# Minibinder substitutions against fish elongation factor 1 epsilon-1

An isoleucine on a helix of the target lay at the heart of this site, surrounded by aromatic and aliphatic side chains from an 89-residue helical minibinder. The target was eukaryotic translation elongation factor 1 epsilon-1 from teleost fish. Every structure and binding outcome described here was computed rather than measured.

Target sequence: MVFWFPAPPQVPVLQINNGPSLSGLVTIATHLVQEAKRPELLGDSAEQRAVVQQWLEYRVTKLDNCPKEEIKTILKDLNQYLEDKVYLAGNNFTLADTLMYYGIHHIMVDLTVQEKEKWANVSRWFDHVQHYPGVRHHLPPVVVSRNRLYTGGHH

Starting binder: SGEDEAIGRRLARLFRRWLRGDREGERRFIEYLPSLTAQHILIRIRAVLRSEEGKSPLVRQVAAEFVRLIQMLFGMDTELVQELLRRLN

This is the structural model for those sequences.
Amino acid sequence: MVFWFPAPPQVPVLQINNGPSLSGLVTIATHLVQEAKRPELLGDSAEQRAVVQQWLEYRVTKLDNCPKEEIKTILKDLNQYLEDKVYLAGNNFTLADTLMYYGIHHIMVDLTVQEKEKWANVSRWFDHVQHYPGVRHHLPPVVVSRNRLYTGGHH
Amino acid sequence: SGEDEAIGRRLARLFRRWLRGDREGERRFIEYLPSLTAQHILIRIRAVLRSEEGKSPLVRQVAAEFVRLIQMLFGMDTELVQELLRRLN
Repeated sequence: MVFWFPAPPQVPVLQINNGPSLSGLVTIATHLVQEAKRPELLGDSAEQRAVVQQWLEYRVTKLDNCPKEEIKTILKDLNQYLEDKVYLAGNNFTLADTLMYYGIHHIMVDLTVQEKEKWANVSRWFDHVQHYPGVRHHLPPVVVSRNRLYTGGHH
Repeated sequence: SGEDEAIGRRLARLFRRWLRGDREGERRFIEYLPSLTAQHILIRIRAVLRSEEGKSPLVRQVAAEFVRLIQMLFGMDTELVQELLRRLN
């Protein structure tokens, strides 16, 4: 598993660029989750909350700024991570799934059928999340073959 | 009330400053965040999309994610939400 923990500024700080800071995005998203009274989306244990936070930071620091040549590495790492997981933070749907789904959608829409089969765990996870109530809404669906053996997230 | 309207206009200005990359505006907006509803945020997004900042791909990406997140969390399918999603497509 490859996680990036926050480190001293060795990575470009998005706060220097034009546009909203990504730490501000996470803060506002957290506020909305709390206003909706769904704290479980942030994690139910200290361990799960740390995992959720790590994925939110991964989205911000790694995925959103990734150059095109890094896409394959991102897919490989994510695919390996998801081998034994239903959701990014384990068995529970969280804000990590929502924001990572939105962040990776443009990549998944461009994958061929063969590439989606190669990245089977990412494809399964993505397909599961895009059918989670209210998540996809207006975004184009990405066609993924369903794996009947992995249906544990239904309902 | 007139005080609520004045606070609302101030928050809209701070929200737009944040979306433009103004870190002082971001800090001040976050200070008011505990008093804001999802509806308040949607109204600010609409105002930003009507402005020059709404042409920025980054601003539009951020706005779209907040609208989708609010829709998912609150089950909101109001005319405002649908208008915003149309503008952001």

That isoleucine was Ile28, part of a nonpolar target surface with Leu25, Ala29 and Leu32. The target loops carrying Pro20 and His137 flanked it, and binder helix 4 reached from one to the other. All substitutions were in the binder, and each variant was compared with the working design, meaning the best one up to that point.

## Helices 2 and 4 across the site

Arg23→Pro, in helix 2, was predicted to be tolerated. The arginine had hydrogen-bonded to the backbone of target Gly19 and rested against target Ser21, whereas proline made no lasting contact. Binder Val62 also left target Pro20. These peripheral contacts seemed dispensable, but with no gain the starting binder remained the working design.

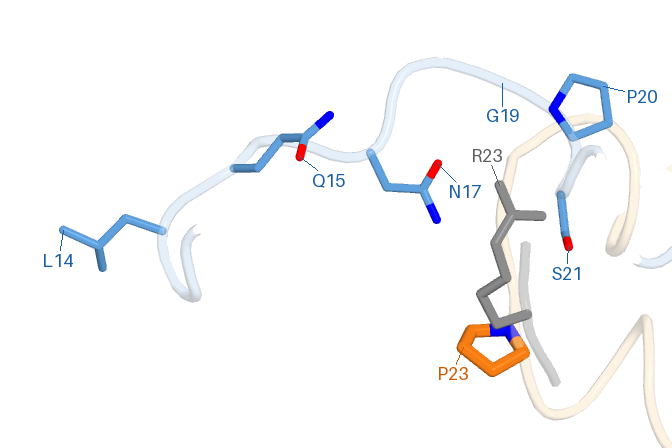
Arg23→Pro near target Gly19, Pro20 and Ser21, with the old side chain gray, the new one orange and target residues blue. These views use one predicted model apiece and draw its polar contacts as dashes; the discussion ignores those that don't recur across predictions.

Leu33→His, further along helix 2, gave a poorer predicted binder and was dropped. Leucine had covered target Thr27, Ile28 and His31, with a backbone hydrogen bond to the last. Histidine only grazed target His31, and binder Arg23 lost its contacts too. A flat, polar ring probably could not stand in for leucine on this patch.

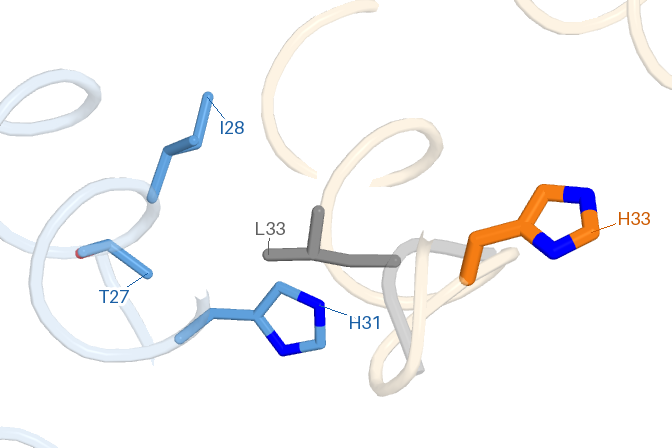
Leu33→His with target Thr27, Ile28 and His31.

In helix 4, Gln71→Arg left predicted binding about the same. Both long, polar side chains lay against target His137 and hydrogen-bonded to it, which may explain the tie. Binder Leu85 also reached that histidine in the variant. Gln71 stayed.

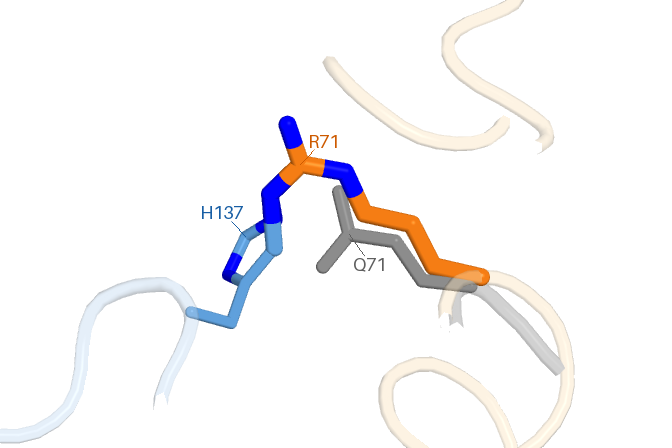
Gln71→Arg beside target His137.

Ile30→Gln, in helix 2, was predicted to be neutral and was not kept. Isoleucine had only brushed target Gly24 and Thr27, and glutamine settled more firmly on the threonine. Binder Glu26 gained a hydrogen bond to target Ser23, and binder Met72 reached target Phe93, yet the added contacts brought no clear benefit.

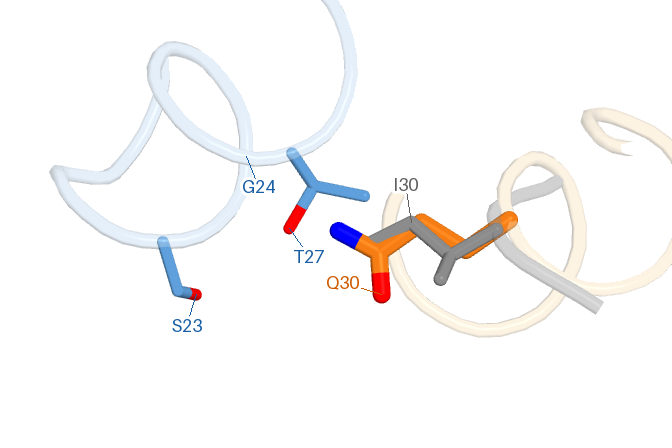
Ile30→Gln with target Ser23, Gly24 and Thr27.

Met72→Arg, in helix 4, was predicted to diminish binding. Methionine had nestled among target Thr98, Gly134 and Val135. Arginine exchanged the threonine for target Phe93, but brought its positive charge close to target Arg38. Repulsion in a largely nonpolar niche was the likely cost. Binder Arg68 and Leu69 gained contacts while Arg23 lost its own, and the working design kept methionine.

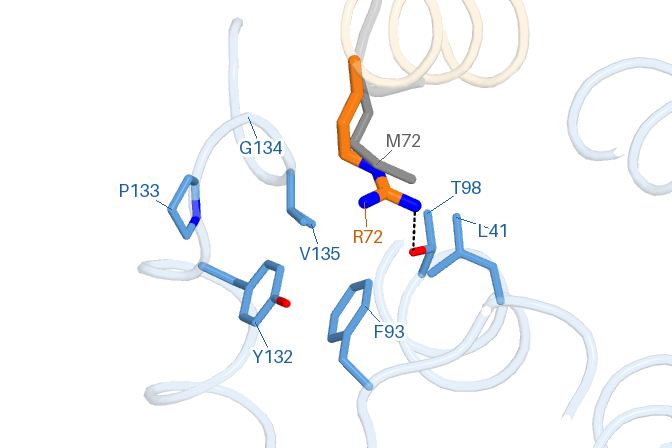
Met72→Arg among target Phe93, Thr98, Gly134 and Val135.

The Phe66→Trp variant, also in helix 4, was a poorer predicted binder and was set aside. Either ring sat against target Leu25 and Ile28, but with tryptophan, binder Leu73 no longer met target Ala36. The larger ring may have kept the helix from seating closely along its length.

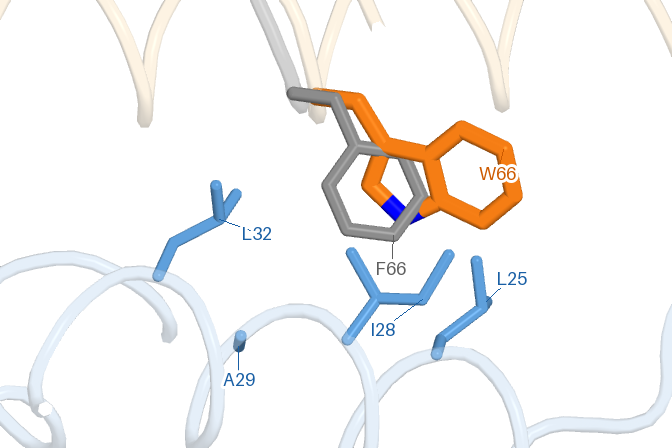
Phe66→Trp facing target Leu25, Ile28, Ala29 and Leu32.

## The interface edges and the supporting helices

Leu85→Trp, in helix 5, was predicted to boost binding and entered the working design. Like leucine, tryptophan leaned on target His138, and its broad ring plausibly offered the histidine more surface. Nearby, binder Asn89 gained a hydrogen bond to target His138, while binder Arg68 met target His137 and hydrogen-bonded to its backbone. The closer hold on this loop apparently outweighed the loss of the bond from binder Arg23 to target Gly19.

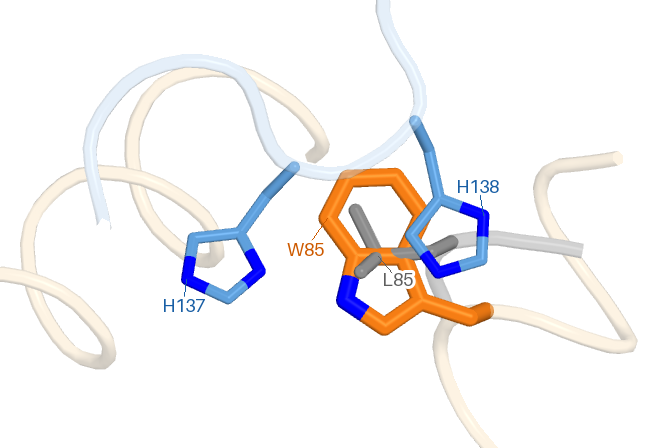
Leu85→Trp beside target His137 and His138.

Predicted binding hardly changed with Ile30→Val. In the working design, this helix 2 isoleucine now rested on target Thr27, and valine did the same with one carbon fewer. Binder Leu69 picked up target Leu32. Together with the glutamine result, this suggested a permissive position, and Ile30 remained.

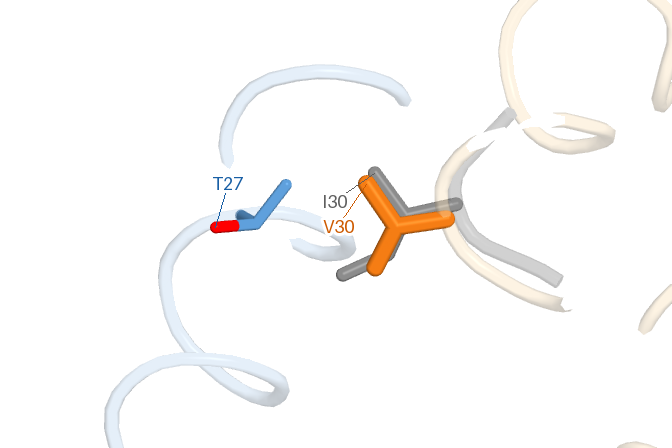
Ile30→Val next to target Thr27.

Leu11→Ala, in helix 1, produced a better predicted binder and was carried forward alongside Trp85. Neither side chain had a persistent contact with the target, and nothing changed elsewhere at the interface, so the contacts did not explain the gain. Alanine favors helices and might have altered the binder's internal packing, but that is conjecture.

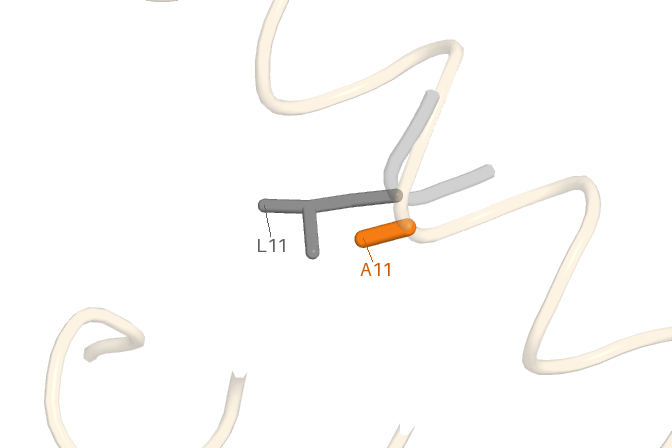
Leu11→Ala, with no target residue near enough to be drawn.

## The central hydrophobic surface and its borders

Phe66→Ile was predicted to be strongly advantageous and joined the working design. Isoleucine kept the contacts with target Leu25 and Ile28. Binder Leu69, a turn further along helix 4, now reached target Leu99, although binder Ile41 lost touch with target Leu32. Since tryptophan had done worse than phenylalanine here, the likeliest reading was a tight space in which a smaller hydrophobic side chain let the helix fit better.

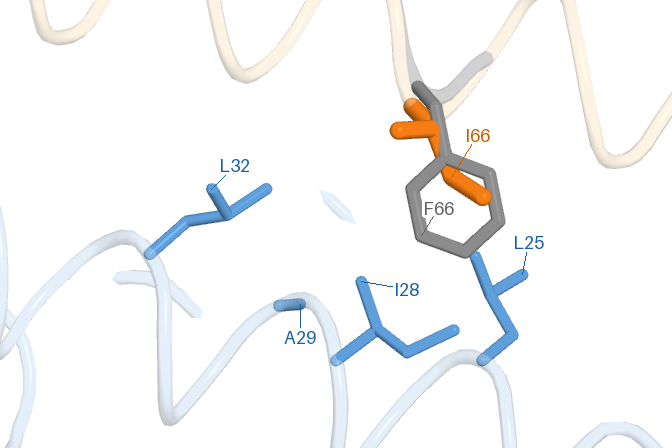
Phe66→Ile facing target Leu25, Ile28, Ala29 and Leu32.

Arg68→Lys, in the same helix, was predicted to be tolerated. Lysine preserved the charge and the packing against target Tyr102, His137 and Leu139, but not the hydrogen bond to the His137 backbone. Binder Asn89 lost its bond to target His138, while binder Gln71 formed one to target His137. The trades seemed to cancel, and arginine was retained.

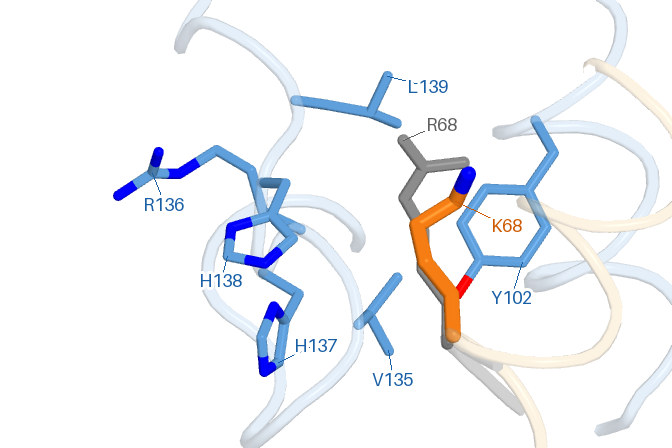
Arg68→Lys with target Tyr102, His137, His138 and Leu139.

The Val59→Ile variant was neither a better nor a poorer predicted binder, so valine stayed. From this early position in helix 4, both side chains merely skimmed target Pro20. The extra carbon apparently found nothing useful to fill.

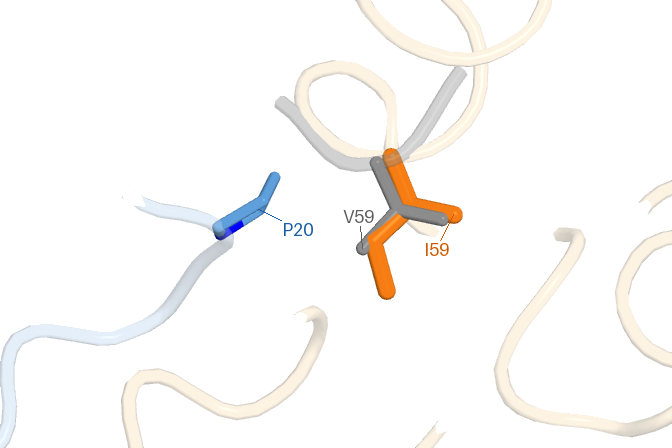
Val59→Ile near target Pro20.

Back in helix 2, Leu33→Glu was predicted to be damaging and was discarded. Leucine's contacts with target Thr27, Ile28 and His31 vanished, including the backbone hydrogen bond, and glutamate found no stable partner. The binder shifted on the target, and its Trp18 lost a hydrogen bond to target Ser21. As with histidine, a polar side chain seemed unsuited to this patch, and burying a carboxylate would carry a high cost in shedding water.

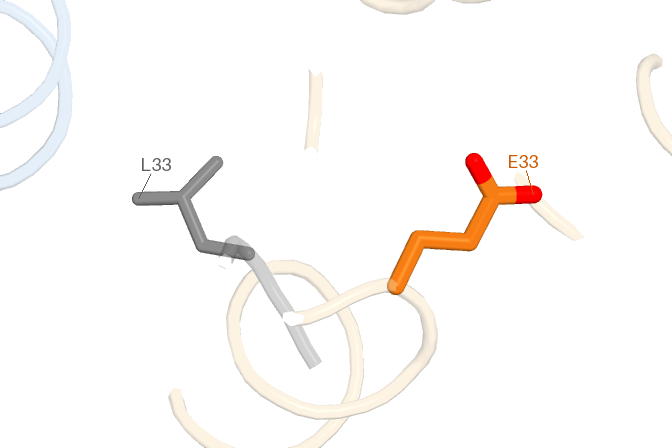
Leu33→Glu, with the old binder overlaid on the new pose and no target residue close enough to be drawn.

Gln71→Pro made a far poorer predicted binder and was rejected. Proline still touched target His137, as glutamine had, but its neighbors suffered. Binder Arg68 lost its bond to that histidine's backbone, and binder Met72 came away from target Phe93 and Val135. Proline lacks the amide hydrogen that a helix needs, so it probably distorted helix 4. The earlier tolerance of arginine here also pointed to a backbone problem.

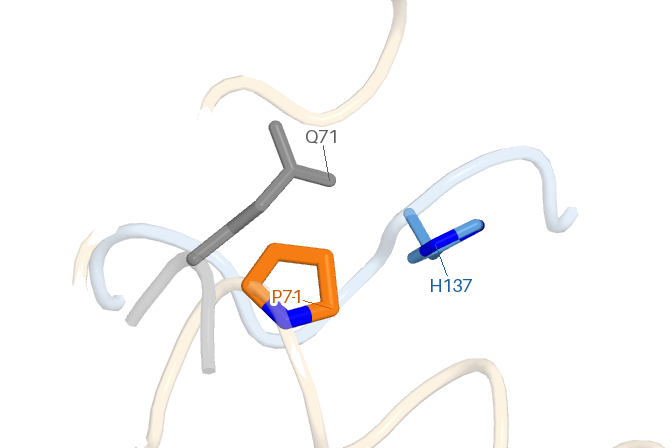
Gln71→Pro beside target His137.

Late in helix 4, Phe74→Lys had little effect on predicted binding. The ring had lain against target Glu35 and Ala36, and lysine replaced that packing with a salt bridge to the glutamate. The two ways of meeting this edge appeared roughly equivalent, and phenylalanine was kept.

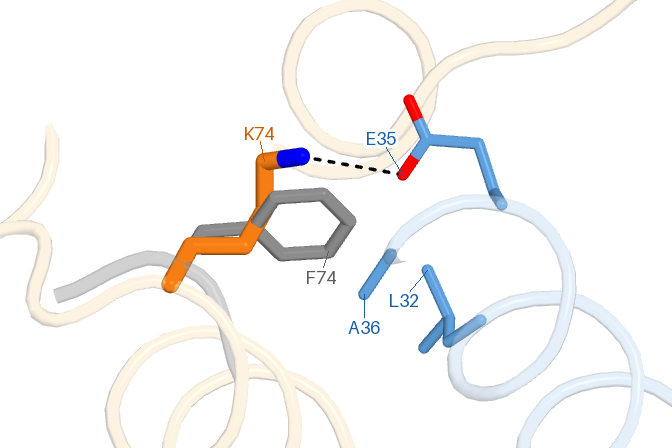
Phe74→Lys with target Leu32, Glu35 and Ala36.

## The whole interface

The best design overall combined Leu11→Ala, Phe66→Ile and Leu85→Trp. It was a far better predicted binder than the start, with a confidently modelled interface.

Final binder: SGEDEAIGRRAARLFRRWLRGDREGERRFIEYLPSLTAQHILIRIRAVLRSEEGKSPLVRQVAAEIVRLIQMLFGMDTELVQELWRRLN

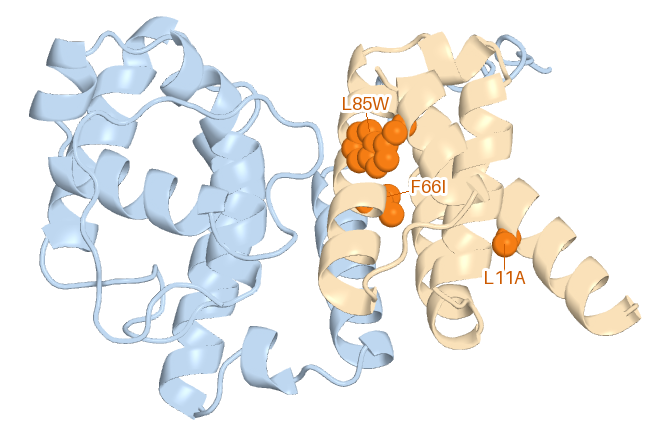
The final complex, with the target pale blue, the binder pale orange and the side chains that differ from the start as orange spheres.

The predictions favored a well-fitted nonpolar face on binder helix 4. Ile66, Leu69, Ile70 and Leu73 covered the target helix from Leu25 to Ala36, with binder Trp18, Phe29 and Leu33 closing around target Ile28. Polar contacts bordered this core, including binder Glu26 with target Ser21 and Ser23, and binder Glu65 with target Arg59. Of these binder positions, only 33 and 66 were varied.

For side chains, the predictions favored a compact hydrophobic residue at binder position 66, leucine at 33, uncharged methionine at 72, a broad aromatic at 85 against target His138, and alanine at 11, away from the interface. Positions 23, 30, 59, 68 and 74 accepted the alternatives tried, and 71 accepted arginine. The predictions argued against extra bulk at 66, polar or charged residues at 33, a positive charge at 72 near target Arg38, and proline within the contact stretch of helix 4.